# A minibinder against a Bacteroidales transcriptional repressor

A phenylalanine sits on one helix of this transcriptional repressor from Bacteroidales, its ring flanked by arginines. Nearby strands and loops complete the site addressed by a 72-residue helical minibinder. All structures and outcomes here are computed, and none has been checked by experiment.

Target sequence: MESSEKFLRESGIRPTSTRVLIWEKINEVPFAFSLTDIENLIPDIDRSTIFRTLVVFEEHHLLHSIADGSGALKYCVAKSEEEQHVHITCNICHHTYCCKSLLVPKVEVPEGFQVIETSYVIKGICGECSKKISKYGYDGRQ

Starting binder: SRRLAPRLYSFERRYARLREAGDKDALRLSFDEFEEFAAEFERNIRKVSRRMQRLFRSFARRVRAERRRMQQ

This is the structural model for those sequences.
Amino acid sequence: MESSEKFLRESGIRPTSTRVLIWEKINEVPFAFSLTDIENLIPDIDRSTIFRTLVVFEEHHLLHSIADGSGALKYCVAKSEEEQHVHITCNICHHTYCCKSLLVPKVEVPEGFQVIETSYVIKGICGECSKKISKYGYDGRQ
Amino acid sequence: SRRLAPRLYSFERRYARLREAGDKDALRLSFDEFEEFAAEFERNIRKVSRRMQRLFRSFARRVRAERRRMQQ
């Protein structure tokens, strides 16, 4: 909590108790998360307050967001200011990973085109979900 | 101090991502945040370029139209 308070302050964010709590919970989540995911982790904080906090964190480059096809905007903790990140989404469990170790392919753009950002999303079935879904059924074998 | 032009771009990008995601609940939350920013932008409108004024007005119309549609 005290180290998180210092981190937020050094990032240019006034470290209210609510912001510190949300930041600490975000760092406990092993996948990209939605507004609803954080709301479920901290039920004492209302949805609009969580939303405004996520906006502040994204504006200060502590988070980046993606549309992964789930119907909810997802966020990942930013590992660097690099704009090009690979995201991998499982269509079964709906977990999305921010995979900074994977290379984003370089693509040439037309002359005069100014790139603002690139988003690279891989959609499929993760290893754990593949184990649960055999070629013999859909009964959710674990 | 926070500059108005970067904040307008930030709102526009976030709005586009919320729409792309289909996140209607977060879109509804974003409308109140937008109106607070828009009031500040309008109070300072003479301090921004004509291009930024046009971009703001176009964006504001789109956001407000979306808000009206989603209130049905």

The binder's first helix meets target V55, E58, E59, S65, A67, L73 and E117. Its connecting loop lies against target A72 and L73, and its second helix covers R47, S48, F51 and R52. Each round alters the reference, the best design so far, and is compared with it.

## Round 1: A to F at position 21, L to I at position 29

Binder A21, in the first helix, rests on target A67 and L73, while binder L29, in the second, lies against target R47, S48 and F51. Per the model, binding after both changes moves sharply downward.

No reliable placement of the binder emerges. The ring may crowd its neighbors, or the branched isoleucine may fit poorly, but the effects cannot be separated.

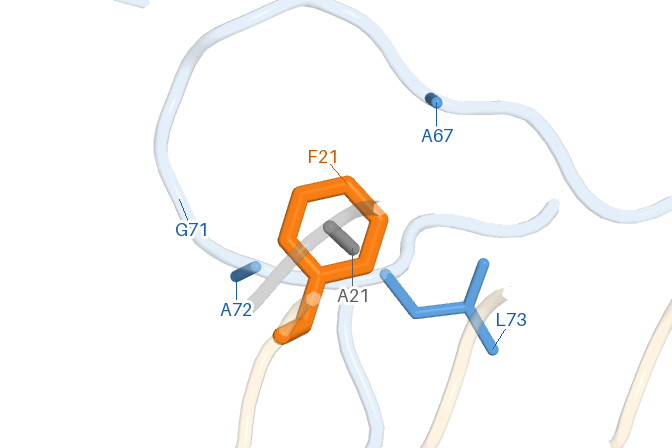
A to F at position 21 near target A67, A72 and L73, with the old side chain gray, the new one orange and target residues blue. Here and below, any dashes link polar atoms that lie close in one sampled model; some don't hold up in repeat predictions, and the text doesn't count them.

## Round 2: A to G at position 21, D to G at position 23

This change to A21 is paired with one at the binder's loop residue D23, which touches target A72 and hydrogen-bonds to the backbone of L73. Modeling suggests that the binder loses much of its affinity.

Again the complex is too uncertain to read. Glycines remove side-chain contacts and loosen the backbone, and either could matter.

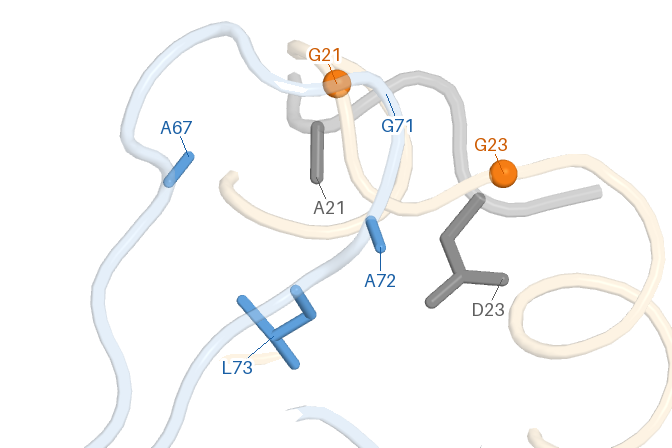
Glycines at positions 21 and 23 near target A67, A72 and L73.

## Round 3: D to M at position 23

Here D23, the binder's link to target A72 and L73, changes alone. The predicted strength of binding shrinks greatly.

The model settles on no dependable arrangement. Methionine is longer and a poor hydrogen-bond acceptor, so it probably cannot replace aspartate against the target backbone.

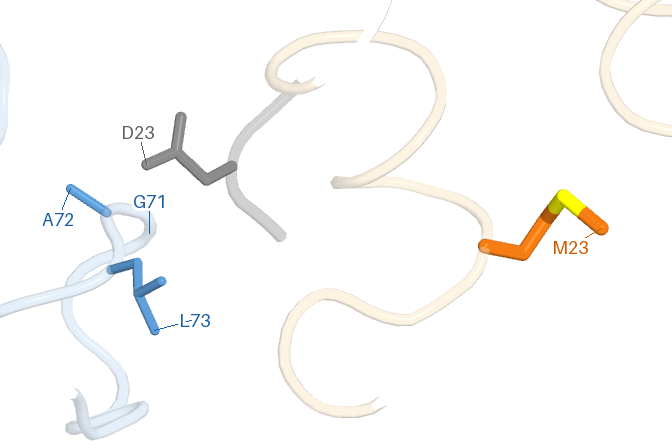
D to M at position 23, laid onto the earlier design's pose, near target G71, A72 and L73.

## Round 4: L to P at position 29

Binder L29 covers target R47, S48 and F51. The proline variant's computed affinity decreases steeply.

P29 touches the same residues, but binder A21 leaves target A67 and binder D25 settles against target R47. Proline lacks a backbone amide hydrogen and may distort the second helix.

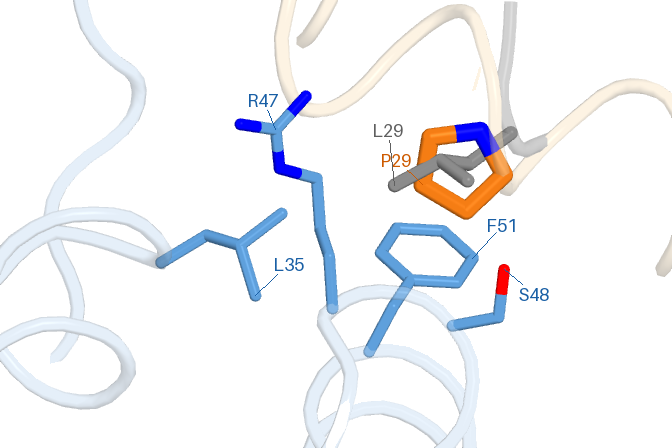
L to P at position 29 near target R47, S48 and F51.

## Round 5: E to L at position 33

Binder E33, in the second helix, touches target F51 and forms a salt bridge with R52. Per the model, binding moves upward, and this variant becomes the reference.

L33 lies against target R52 and V55. Its predecessor's salt bridge is gone, as is one between binder R17 and target E117. Covering valine and the arginine's hydrocarbon stem is probably worth more than an ion pair competing with water.

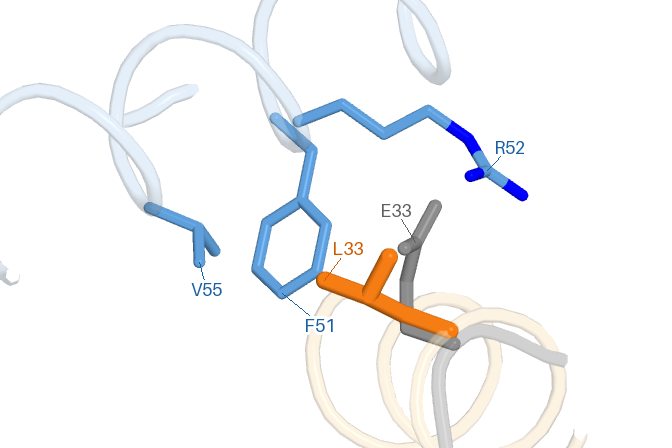
E to L at position 33 near target F51, R52 and V55.

## Round 6: A to L at position 21

With L33 carried forward, binder A21 still touches target A67 and L73. Modeling suggests that leucine here costs affinity.

L21 keeps only L73. Binder E20 and D23 lose target A67 and A72, respectively, suggesting that the extra bulk pushes the surfaces apart.

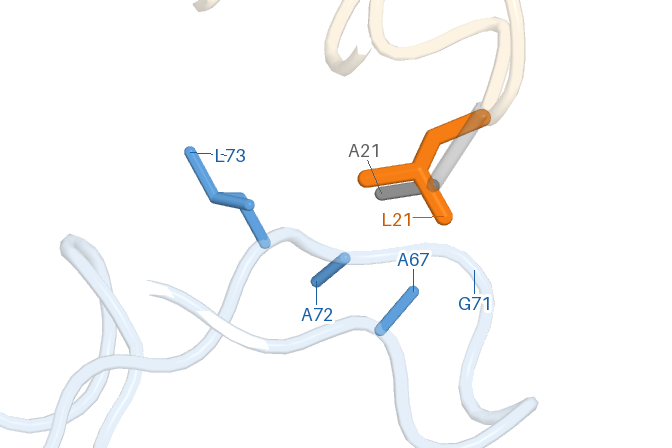
A to L at position 21 near target A67, A72 and L73.

## Round 7: D to S at position 23, L to V at position 33

Binder D23 holds target A72 and the L73 backbone, and binder L33 covers target R52 and V55. For this variant, the expected strength of binding shrinks.

S23 only grazes the target loop and lacks the hydrogen bond, whereas V33 contacts target F51, R52 and V55. Serine's short reach is a plausible cause, though neither change is isolated.

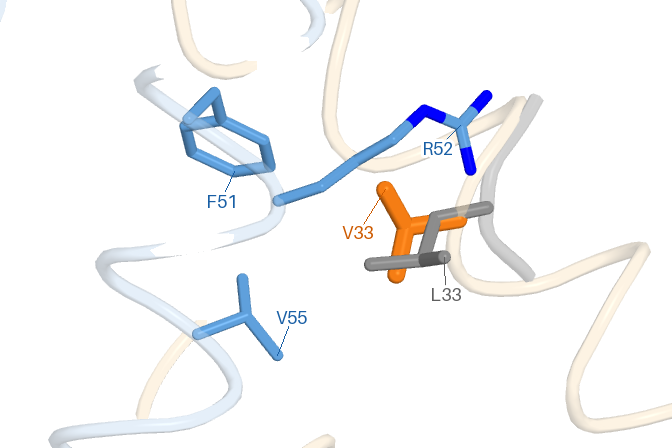
L to V at position 33 near target F51, R52 and V55.

## Round 8: A to W at position 21

The methyl group of binder A21 sits against target A67 and L73. The tryptophan variant's predicted affinity decreases greatly.

W21 contacts target A67 and G69 but not L73, and binder E20 loses A67. As with leucine, the space seems too small.

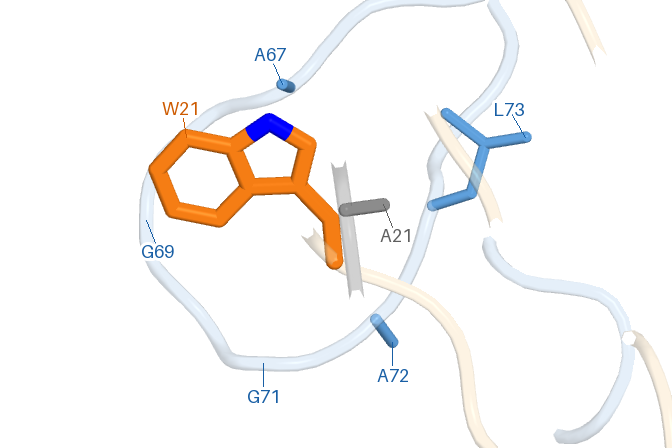
A to W at position 21 near target A67, G69 and L73.

## Round 9: D to E at position 23

This change keeps the charge of binder D23 while lengthening the side chain that meets target A72 and L73. Per the model, binding moves downward.

E23 retains the contact and the hydrogen bond, but binder A21 loses target A67. The added methylene may displace the first helix, and new salt bridges from binder R13 and R17 to target E117 evidently do not compensate.

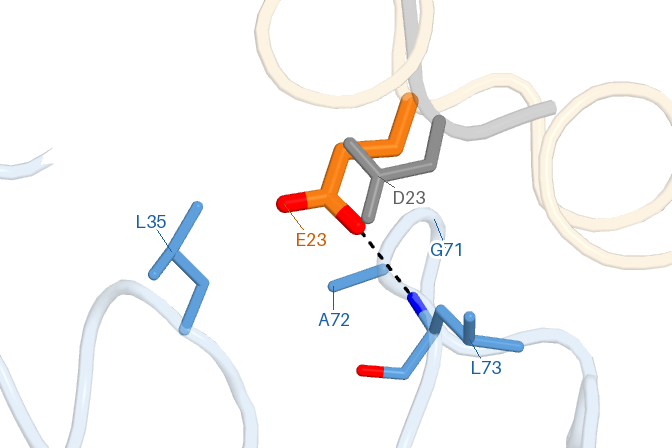
D to E at position 23 near target G71, A72 and L73.

## Round 10: L to M at position 29

Binder L29 lies across target R47, S48 and F51. Modeling suggests that the binder roughly retains its affinity with methionine, and the reference stands.

M29 keeps those contacts and also reaches target L35. A flexible hydrophobic chain of similar size apparently serves about as well.

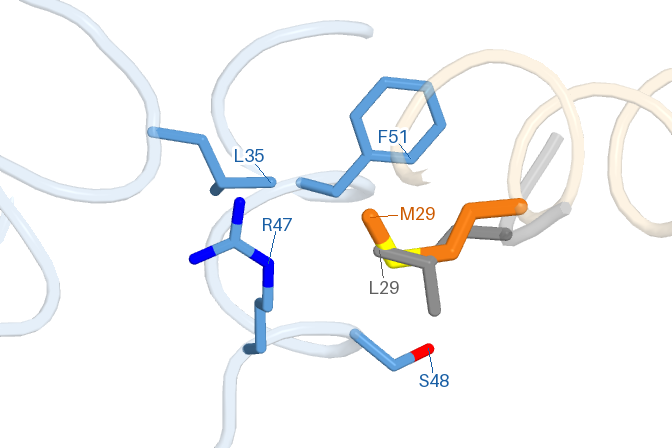
L to M at position 29 near target L35, R47, S48 and F51.

## Round 11: D to Q at position 23

Binder D23 presents a short, charged side chain to target A72 and L73. With glutamine, the computed strength of binding shrinks markedly.

Q23 keeps the contact and the hydrogen bond, yet binder A21 again loses target A67. Since glutamine fares worse than glutamate, charge probably matters as well as length.

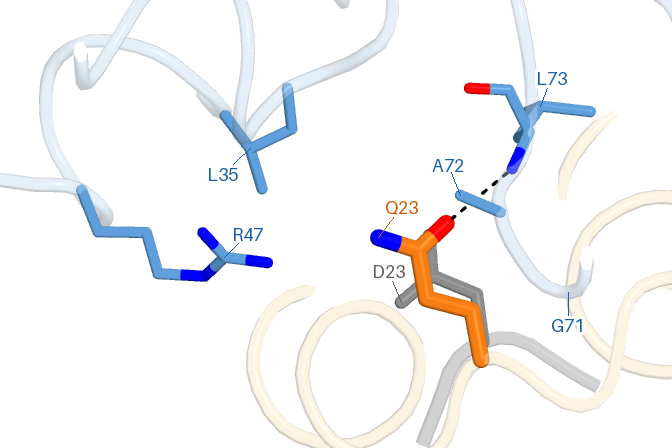
D to Q at position 23 near target G71, A72 and L73.

## Round 12: P to R at position 6

Binder P6, early in the first helix, makes no lasting contact with the target. The variant's predicted affinity is about maintained, and the change is not kept.

R6 also stays clear of the target, which likely explains the indifference. Binder R17 regains its salt bridge to target E117 without evident benefit.

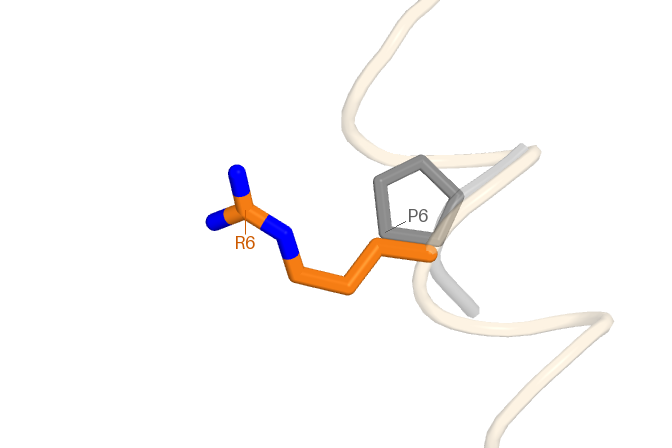
P to R at position 6, with no target residue close enough to draw.

## Round 13: A to R at position 21, A to G at position 26

Binder A21 contacts target A67 and L73, and binder A26, in the second helix, touches target F51. Per the model, binding moves far downward.

R21 merely brushes the target loop from A67 to A72, and G26 scarcely reaches F51. Crowding at position 21 would fit earlier rounds, but glycine may also weaken the helix.

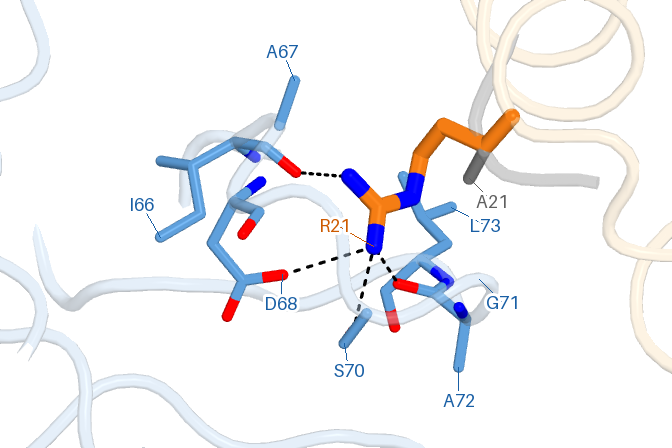
A to R at position 21 near target A67, D68, S70, A72 and L73.

## Round 14: D to E at position 25

Binder D25, at the start of the second helix, only skims target R47. Modeling suggests that affinity is essentially retained, so the reference stays.

E25 makes equally faint contact. At this edge of the interface, the acid's length appears to matter little.

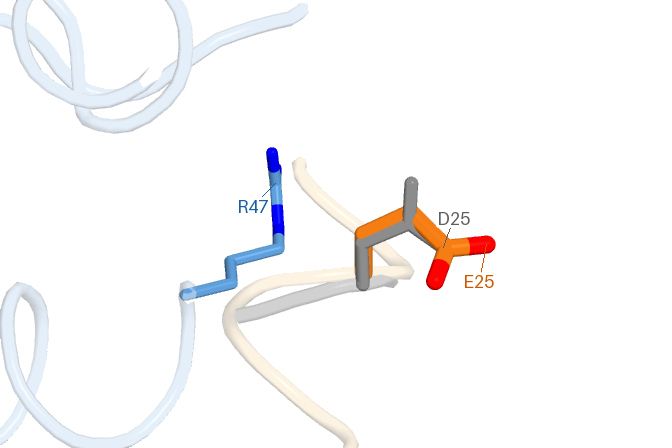
D to E at position 25 near target R47.

## Round 15: F to W at position 11, R to L at position 17

In the binder's first helix, F11 has no persistent target contact, while R17 hydrogen-bonds to target S65 and rests on L73. The predicted strength of binding grows, and both changes enter the reference.

W11 just brushes target E59, and L17 lies against S65 and L73. Binder R13 now forms a salt bridge with target E58 and hydrogen bonds with S65, although binder R14 loses target E59. Leucine may supply nonpolar cover while leaving the polar partners to R13, but the credit cannot be divided between the changes.

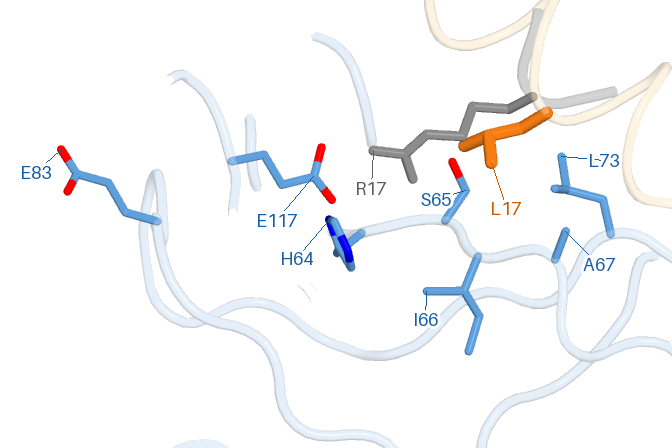
R to L at position 17 near target S65, A67, L73 and E117.

## Round 16: D to E at position 23, L to A at position 29

In the new reference, binder D23 still meets target A72 and L73, and binder L29 covers target R47, S48 and F51. The variant's computed affinity decreases sharply.

E23 now touches target L35 and pairs with R47, while A29 contacts S48 and R52. Binder R14 and L18 move onto target F51. The binder appears to slide across the site, perhaps because its loop anchor and hydrophobic cover change together.

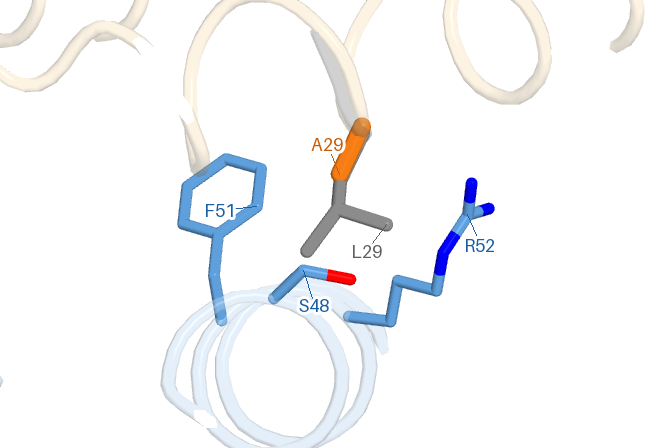
L to A at position 29, with the old binder laid onto the new pose, near target S48, F51 and R52.

## The final design

The best design comes from round 15 and carries E to L at position 33, F to W at position 11 and R to L at position 17. Its interface is confidently modeled, and its predicted binding far exceeds that of the start.

Final binder: SRRLAPRLYSWERRYALLREAGDKDALRLSFDLFEEFAAEFERNIRKVSRRMQRLFRSFARRVRAERRRMQQ

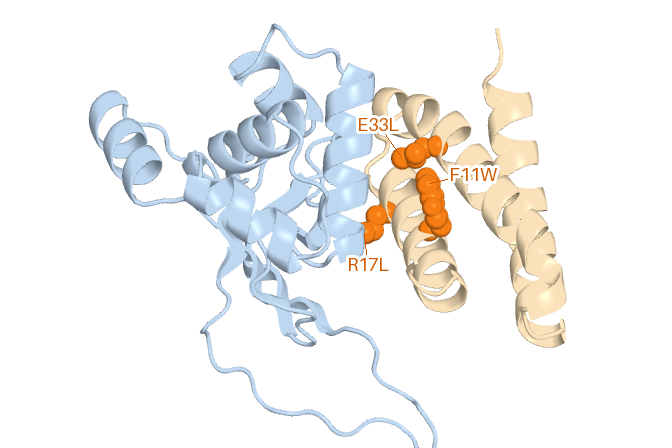
The final complex, with the target pale blue, the binder pale orange and side chains that differ from the start as orange spheres.

## What the target asks of a binder

The predictions favor hydrophobic cover on the target helix bearing F51: leucine or methionine at binder position 29, and leucine over glutamate at 33. Around target L73, they favor alanine at binder position 21 and aspartate at 23, whose short acidic side chain suits the target backbone. Leucine at 17 joins binder L18 on this patch, though its benefit is seen only together with W11.

Charged partners complete the modeled interface. Binder R13 and R14 pair with target E58, R13 also engages target H64, S65 and E117, and binder E36 pairs with target R52. Binder positions 6 and 25 tolerate the changes tried. The predictions disfavor bulk at 21, every replacement tried at 23, and proline at 29.